The binder covers a helical surface of the target, a synthetic amantadine-binding protein. The surface is formed by two stretches far apart in sequence and is rich in lysine, arginine and acidic side chains, with a tyrosine and a few aliphatic residues among them.

Target sequence: GSHMGDAQDKLKYLVKQLERALRELKKSLDELERSLEELEKNPSEDALVENNRLNVENNKIIVEVLRIILELAKASAKLA

Starting antibody Fv: VH: QVQLQQWGAGLLKPSETLSLTCGVYGEDLSDDDLSWVRQPPGKRLEWIGEIYEGEWSLYHPSLKSRVTISLDMSKNQFSLNLTSVTAADTAVYFCAREVYKYSYYLDPWGQGTLVTVSS VL: DIQMTQSPSFVSASVGDRVTITCRASQGINKYLAWYQQKPGKAPKLVIYAASNLASGVPSRFSGSGSGTEFTLTISSLQPEDFATYYCQHGDYYTSFGQGTKLEIK

Computed backbone of the complex, before any changes:
């Protein structure tokens, strides 16, 4: 086997991880947008709390996306 | 709502090729990443590999030379081929969908197929 | 190669007991760890993902914690249906499983 094959496998994994995290981010953003529309139409304490909860969830996914991008950069630098 | 059902021959002779199929129901196959995992009798689960985005494969290094995982888009099915089997390949084989949410995990799993390599 | 080692290999406990199972990784794996429950003749079932997140439909008596190299699965009040073998799984670029912990109910 090739040791370069193991490094390529790690890059494939990180790309896969990023693509799935971006998919989750899109779902989270869509949900957040719907929650904001509901809050604007029917203001309530419950709707505000739900919107805030979704915003926090969205931000957590963004942080995870950024961490994966950093890992990709590190992995790519090692191959160079 | 995603369900996985698997099938294939369960009894093989040494040197034959193991061939299993996993059908995906409830979602379009093009959106699924699929893994194969095996469990020898009374032993731990062993990850075999995965097919990613329908084009990319990643295999455990100890099996990489003998394993192929492939996709049939027209039938919404994934397959596992493991060549040159020996008694050490006797195990229950599972397909599973790979999910990412903050980490990788497998959910759901197929029902399992016992593959026995005889002498 | 990241090796996952579980302890103990076997637990015998009574209904209502608090049970803790440990999983150690041979090197740091951040929070990329899942826990599975497997009953005889069945496929594994997801319990915990990303070290501490409870999977859908799993009772709240299950919890997970840890990061880096040491992780735990805790059942706060053991029920008869919790009899099973539990596996930890590292889900990074290669996937590996612990050897399992068999939990028996007295």
């Amino acid at each position: 086997g090739s040791h370069m094959g193991d490094a390529q496998d790690k890059l494939k994994y990180l790309v896969k991880q990023l693509e799935r995290a971006l998919r989750e981010l899109k779902k989270s953003l869509d949900e957040l947008e719907r929650s904001l529309e509901e809050l604007e139409k029917n203001p309530s304490e419950d709707a505000l709390v739900e919107n805030n909860r979704l915003n926090v969830e969205n931000n957590k996914i963004i942080v995870e996306v950024l961490r994966i991008i950093l890992e990709l950069a590190k992995a790519s630098a090692k191959l160079a | 709502q995603v369900q996985l059902q698997q099938w294939g021959a369960g009894l093989l002779k040494p040197s034959e090729t193991l061939s299993l199929t996993c059908g995906v129901y409830g979602e379009d196959l093009s959106d699924d990443d699929l893994s194969w995992v095996r469990q020898p009798p009374g032993k731990r689960l062993e990850w075999i590999g995965e097919i990613y985005e329908g084009e990319w494969s990643l295999y455990h290094p100890s099996l990489k030379s003998r394993v192929t995982i492939s996709l049939d888009m027209s039938k919404n099915q994934f397959s596992l081929n493991l060549t040159s089997v020996t008694a050490a390949d006797t195990a229950v084989y599972f397909c599973a969908r790979e999910v990412y949410k903050y980490s990788y995990y497998l959910d759901p799993w197929g029902q399992g197929t016992l593959v026995t390599v005889s002498s | 190669d990241i090796q996952m080692t579980q302890s103990p290999s076997f637990v015998s406990a009574s209904v209502g007991d608090r049970v803790t199972i440990t999983c150690r990784a041979s090197q740091g794996i951040n929070k990329y760890l899942a826990w599975y429950q497997q009953k005889p003749g069945k496929a594994p079932k997801l319990v915990i993902y990303a070290a501490s997140n409870l999977a859908s439909g799993v009772p709240s008596r299950f919890s997970g914690s840890g990061s880096g190299t040491e992780f735990t699965l805790t059942i706060s009040s053991l029920q008869p249906e919790d009899f099973a073998t539990y596996y930890c799984q590292h889900g990074d670029y290669y996937t590996s499983f612990g050897q399992g912990t068999k939990l028996e109910i007295k």

Numbering runs sequentially along each chain. Binder residues are marked VH or VL, and all others belong to the target. Every structure and binding effect here is a computed estimate that only experiment could confirm. Each candidate is compared with the reference, the best design so far. At first this is the starting Fv, which cannot be placed reliably on the target.

The first candidate, VH Tyr52→Leu/VH Tyr104→Ile, ranks lower than the reference. It trades aromatic rings in CDR-H2 and CDR-H3 for smaller aliphatic groups. Neither design has a dependable binding orientation, so contacts cannot explain the difference.

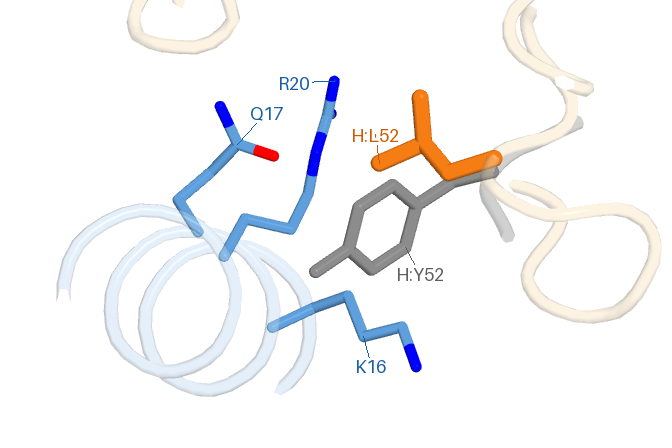
VH Tyr52→Leu with target Lys16, Gln17 and Arg20, the old binder laid onto the new pose, with the old side chain gray, the new one orange and target residues blue. In every panel, a dashed line is a polar contact in that particular model; the text counts only contacts that most of the models share.

VH Tyr52→Pro/VH Glu53→Asp leaves the ranking about where it is. Proline restricts the CDR-H2 backbone and aspartate shortens an acidic side chain, but the placement stays uncertain and the reference is kept.

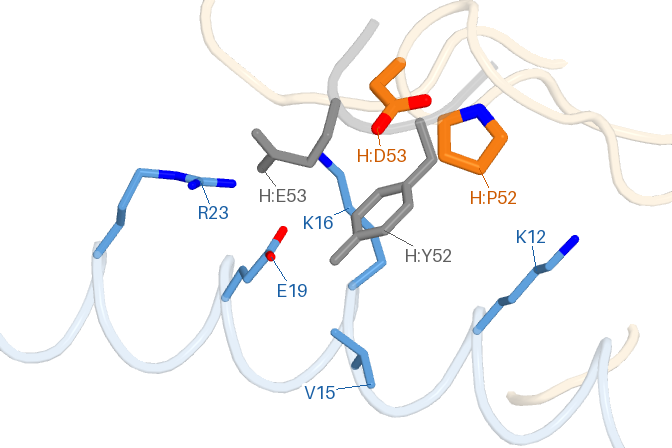
VH Tyr52→Pro/VH Glu53→Asp with target Lys12, Val15, Lys16, Glu19 and Arg23.

With VL Tyr93→Ile/VL Tyr94→Lys, the prediction is a loss. CDR-L3 gives up neighboring aromatic rings and acquires a positive charge. Again there is no reliable model of the complex from which to read a cause.

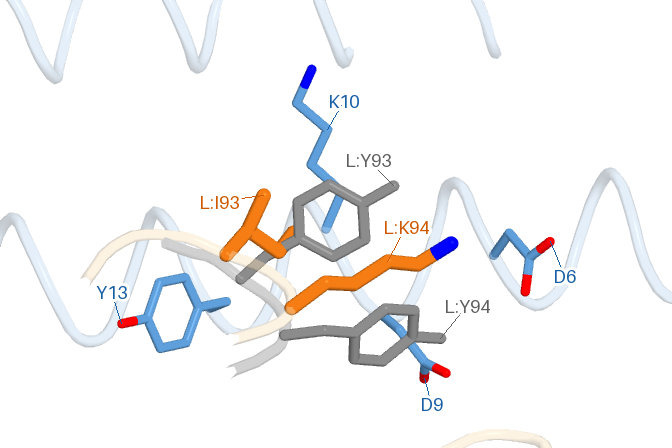
VL Tyr93→Ile/VL Tyr94→Lys with target Asp6, Asp9, Lys10 and Tyr13.

VH Ser57→Asn/VL Gly91→Tyr ranks higher and becomes the reference. The binder now settles into an interpretable position. In CDR-H2, VH Asn57 makes a backbone hydrogen bond to Lys12, while in CDR-L3, VL Tyr91 grazes Tyr13. These contacts are modest, so the benefit may come from loop shape, since replacing glycine limits backbone freedom. Either change could be responsible.

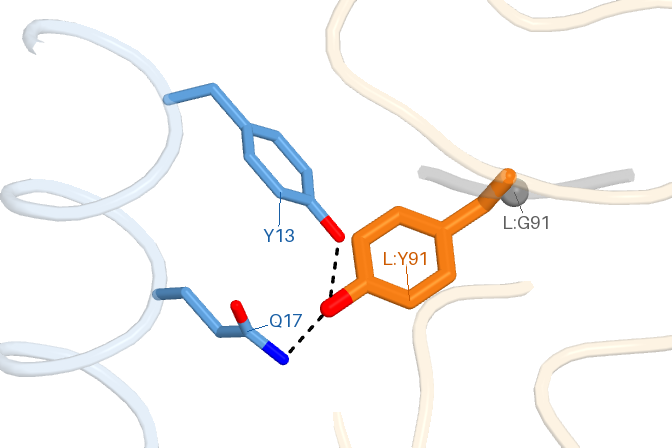
VL Gly91→Tyr with target Tyr13 and Gln17.

VH Glu53→Asp/VH Glu98→Trp is expected to be a weaker binder. In the reference, VH Glu53 forms salt bridges with Arg20 and Arg23, though it lies near the like-charged Glu19, and VH Glu98 in CDR-H3 pairs with Lys16. The candidate no longer docks convincingly. Aspartate may fall short of the arginines, or tryptophan may be too bulky at the base of the loop.

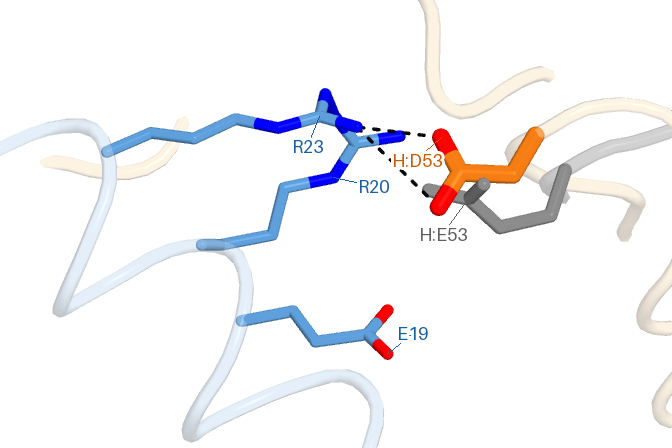
VH Glu53→Asp with target Glu19, Arg20 and Arg23.

VL Tyr91→Phe/VL Tyr93→Trp ranks level with the reference and is not adopted. VL Phe91 makes a backbone hydrogen bond to Tyr13, which the tyrosine only brushed. VL Trp93 still rests against Asp6, Lys10 and Tyr13 but gives up Asp9, and VH Asp31 gains packing against Arg23. These CDR-L3 positions appear to accept an exchange of one aromatic ring for another.

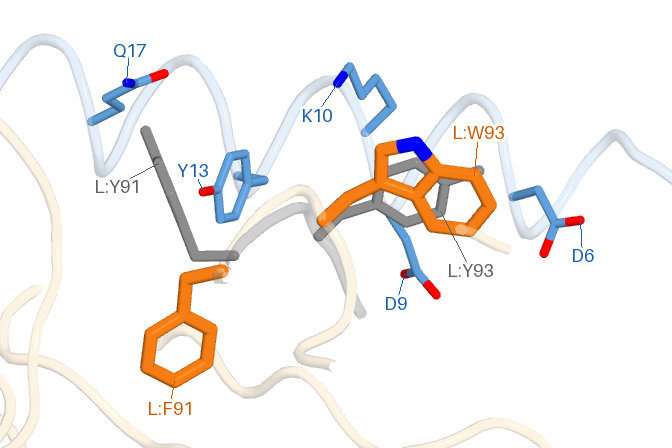
VL Tyr91→Phe/VL Tyr93→Trp with target Asp6, Asp9, Lys10, Tyr13 and Gln17.

A large predicted loss follows VH Lys101→Tyr/VL Asn30→Glu. Beforehand, VH Lys101 in CDR-H3 only just reaches Glu57, and VL Asn30 in CDR-L1 only just reaches Arg67. Afterward, the whole placement is uncertain. Such light contacts hardly explain so large an effect, although removing a positive charge and adding a negative one could be unfavorable near the acidic Glu57 and Glu64.

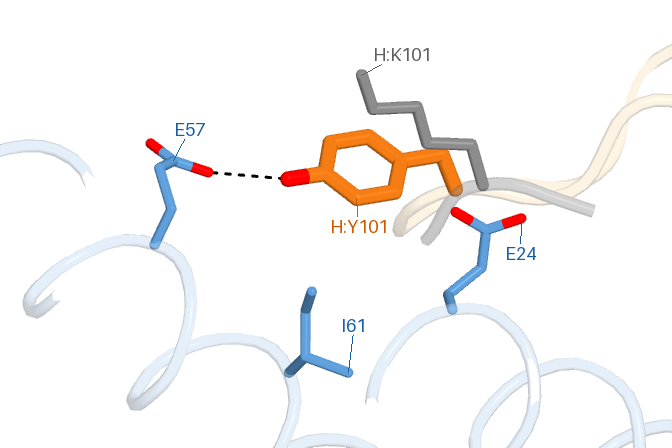
VH Lys101→Tyr with target Glu24, Glu57 and Ile61.

VH Asp33→Val/VH Glu50→Leu makes no clear predicted difference, and the reference stands. VH Asp33 in CDR-H1 had salt bridges to Lys16 and Arg20, and VH Glu50 in CDR-H2 had one to Lys16. The valine now leans on Arg20, and the leucine has no lasting contact.

Nearby residues rearrange. VH Glu55 takes up a salt bridge with Lys16, and VH Trp56 moves from Val15 onto Tyr13 and Lys16. VH Asp31 loses its bridge to Arg23, while VH Glu53 escapes Glu19. With several acids available, one can apparently stand in for another.

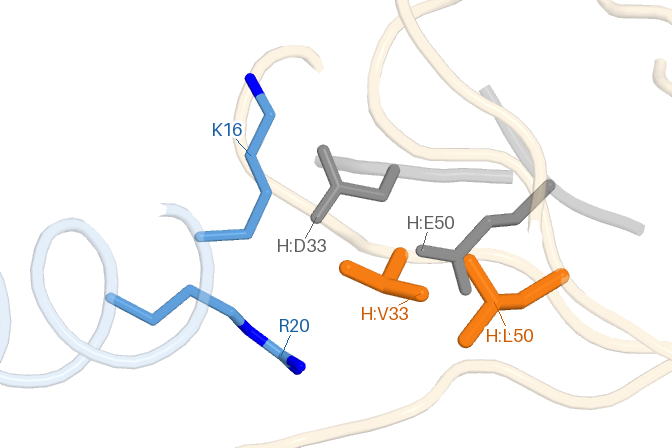
VH Asp33→Val/VH Glu50→Leu with target Lys16 and Arg20.

The candidate VH Asp33→Trp/VL Asp92→Tyr ranks worse. It removes the charge that pairs VH Asp33 with Lys16 and Arg20, replaces a CDR-L3 residue that merely skims Tyr13, and leaves no trustworthy pose. Because valine was tolerated at VH position 33, bulk is a likelier problem there than lost charge, though the VL change may also contribute.

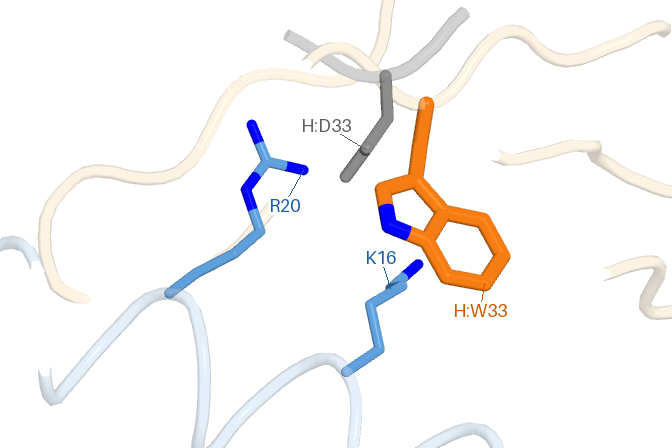
VH Asp33→Trp with target Lys16 and Arg20.

VH Glu50→Asp/VH Tyr102→Trp brings a predicted gain, and both changes are carried forward. The shorter acid keeps the salt bridge to Lys16. In CDR-H3, VH Tyr102 hydrogen-bonded to Glu57 and lay against Lys60. Tryptophan gives up that bond but covers both Lys60 and Ile61, which suggests that nonpolar contact suits this spot.

Elsewhere, VH Tyr52 gains packing on Lys12 and VH Tyr100 on Glu24, while VH Trp56 leaves Val15 and VL Tyr93 leaves Asp9. The gain cannot be assigned to one change.

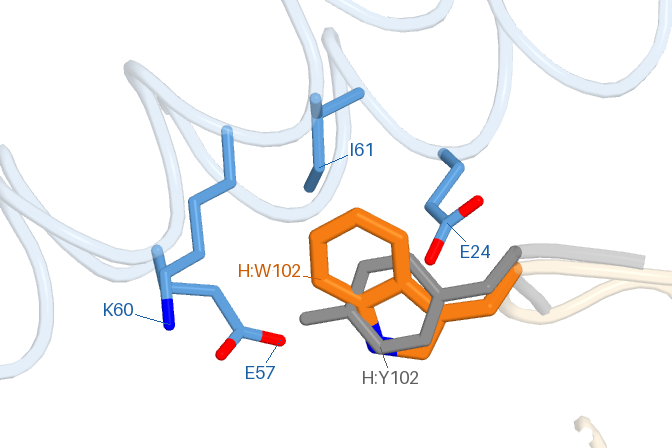
VH Tyr102→Trp with target Glu24, Glu57, Lys60 and Ile61.

VH Glu98→Leu/VH Trp102→Leu ranks far higher, making it the new reference. VH Leu102 still sits against Lys60 and Ile61, so that patch does not require a large ring. VH Leu98 loses the glutamate's salt bridge to Lys16 and has no persistent target contact.

VH Asp50 also releases Lys16, which pairs with VH Glu53 instead. VH Asp31 gains a salt bridge to Arg20, and VH Tyr52 shifts from Lys12 to Tyr13. One possible reading is that leucine relieves a crowd of acids without the bulk of the tryptophan tried earlier at VH position 98. A better fit at VH position 102 could matter as well.

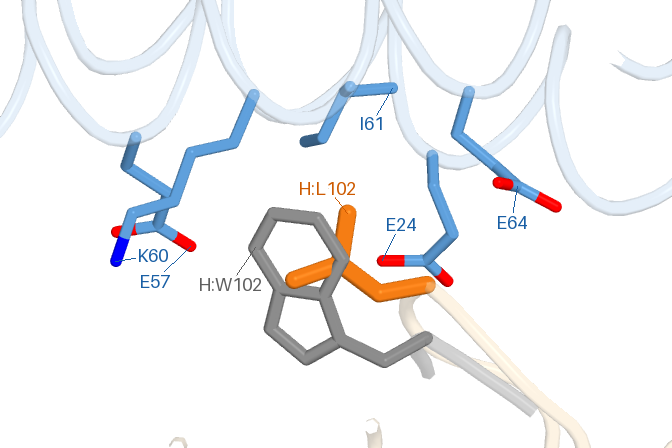
VH Trp102→Leu with target Glu24, Glu57, Lys60, Ile61 and Glu64.

VL Tyr32→Lys/VL Tyr93→Pro is expected to hurt binding. In CDR-L1, VL Tyr32 lies against Glu64 and hydrogen-bonds to it, whereas lysine ends up near the like-charged Arg67. VL Tyr93 spans Asp9, Lys10 and Tyr13, hydrogen-bonds to the backbone of Asp6, and makes a backbone hydrogen bond with Tyr13. Proline keeps only the packing on Lys10 and Tyr13. A new hydrogen bond from VL Tyr94 to Asp6 apparently does not compensate.

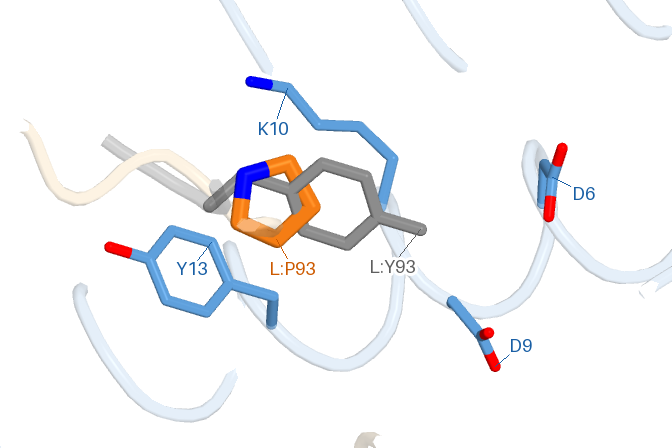
VL Tyr93→Pro with target Asp6, Asp9, Lys10 and Tyr13.

For VL Lys31→Asn/VL Tyr93→Phe, the ranking is essentially unchanged, so the reference remains. VL Asn31 lightly touches Glu64 and Arg67, where the lysine had no stable contact. VL Phe93 loses the tyrosine's hydrogen bonds but retains its packing on Asp9, Lys10 and Tyr13. Together with the tryptophan result, this suggests that the ring matters more than the hydroxyl.

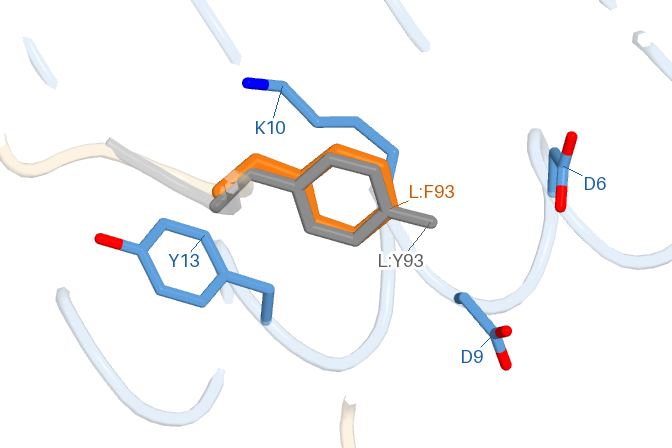
VL Tyr93→Phe with target Asp6, Asp9, Lys10 and Tyr13.

VH Asp33→Tyr/VL Tyr32→Ser is expected to be a much weaker binder. VL Ser32 loses both the packing and the hydrogen bond to Glu64. VH Tyr33 exchanges a salt bridge with Arg20 for glancing contacts with Lys16, Arg20 and Arg23. Although VH Asp31 gains a backbone hydrogen bond to Arg20, both VH Glu53 and VH Tyr104 lose their hold on that arginine. A large ring at VH position 33 may disturb this cluster, but the loss at Glu64 could count just as much.

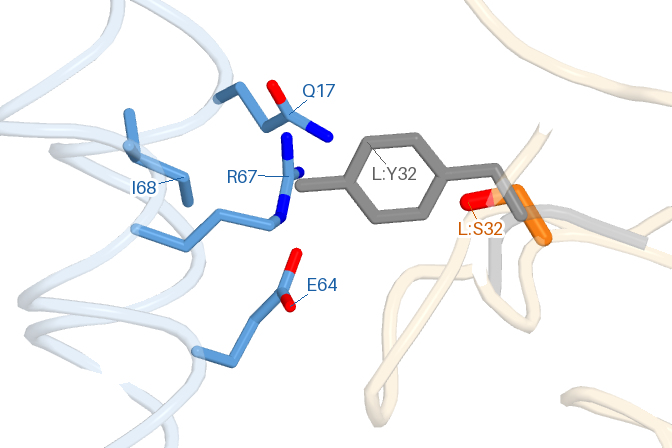
VL Tyr32→Ser with target Gln17, Glu64, Arg67 and Ile68.

VH Tyr52→Val/VH Tyr104→Glu ranks far worse. VH Tyr52 lay across Tyr13 and Lys16, and valine holds neither. VH Tyr104 packed against Tyr13, Gln17 and Arg20 and hydrogen-bonded to Arg20. The glutamate looks well connected, packing against and hydrogen-bonding to Tyr13 and Gln17 while forming a salt bridge with Arg20. However, VH Asp31 loses its bridges to Arg20 and Arg23, and VH Glu53 loses Arg20. The new acid may simply displace existing partners while aromatic surface is lost.

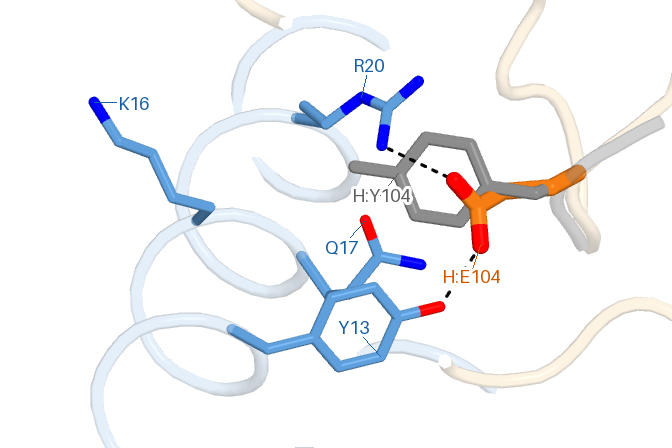
VH Tyr104→Glu with target Tyr13, Lys16, Gln17 and Arg20.

VH Tyr104→Val/VL Tyr93→Pro gives a large predicted loss. VH Val104 touches only Gln17, leaving Tyr13 and Arg20, and the salt bridge from VH Glu53 to Arg20 disappears. VL Pro93 again keeps Lys10 and Tyr13 but loses Asp9 and the hydrogen bonds. Both changes remove a ring next to Tyr13, which probably reduces the close fit around it.

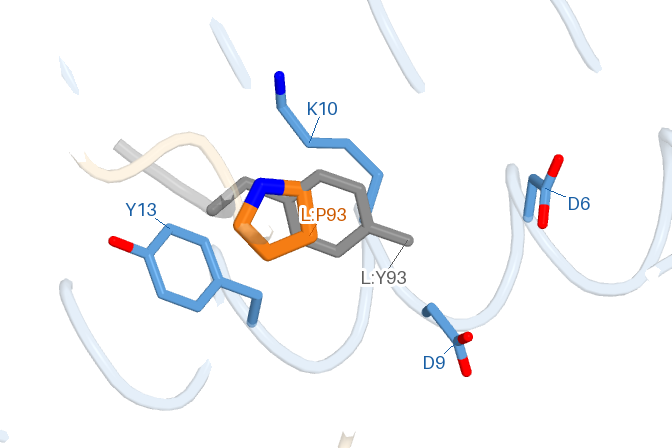
VL Tyr93→Pro with target Asp6, Asp9, Lys10 and Tyr13.

The best design overall is the reference established by VH Glu98→Leu/VH Trp102→Leu. Relative to the start, it carries VH Glu50→Asp/VH Ser57→Asn/VH Glu98→Leu/VH Tyr102→Leu/VL Gly91→Tyr. It ranks far higher than the starting Fv, and its modelled interface has moderate confidence.

Final sequence: VH: QVQLQQWGAGLLKPSETLSLTCGVYGEDLSDDDLSWVRQPPGKRLEWIGDIYEGEWNLYHPSLKSRVTISLDMSKNQFSLNLTSVTAADTAVYFCARLVYKLSYYLDPWGQGTLVTVSS VL: DIQMTQSPSFVSASVGDRVTITCRASQGINKYLAWYQQKPGKAPKLVIYAASNLASGVPSRFSGSGSGTEFTLTISSLQPEDFATYYCQHYDYYTSFGQGTKLEIK

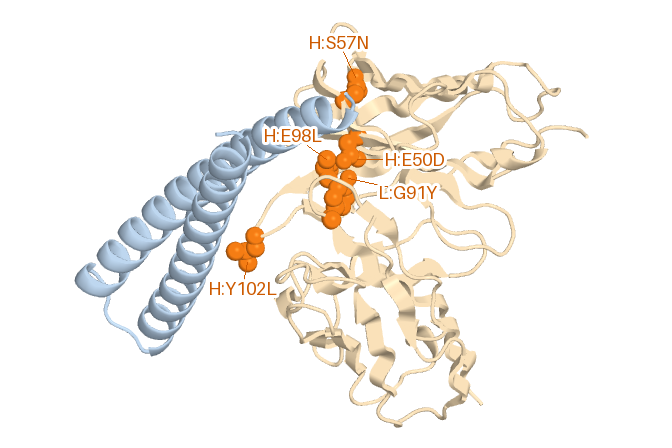
The whole final complex, with the target pale blue, the binder pale orange and side chains that differ from the start as orange spheres.

The predictions favor aromatic cover around Tyr13, supplied by VH Tyr52, VH Trp56, VH Tyr104 and VL Tyr93, where phenylalanine or tryptophan also appears acceptable. Beside it, the basic Lys16, Arg20 and Arg23 are met by the acids VH Asp31, VH Asp33 and VH Glu53. Extra acids need not help, and the best design has leucine at VH position 98.

On the other helical stretch, the models favor a nonpolar side chain such as VH Leu102 against Lys60 and Ile61, VH Lys101 opposite Glu57, and hydrogen bonds to Glu64 from VL Tyr32 and VH Tyr100.

They disfavor large rings at VH positions 33 and 98, lysine at VL position 32 near Arg67, and small or charged replacements for the interface tyrosines. Because every candidate combines changes, these single-position preferences remain inferences. The broad pattern is to preserve aromatic packing and to judge each new salt bridge by what it displaces.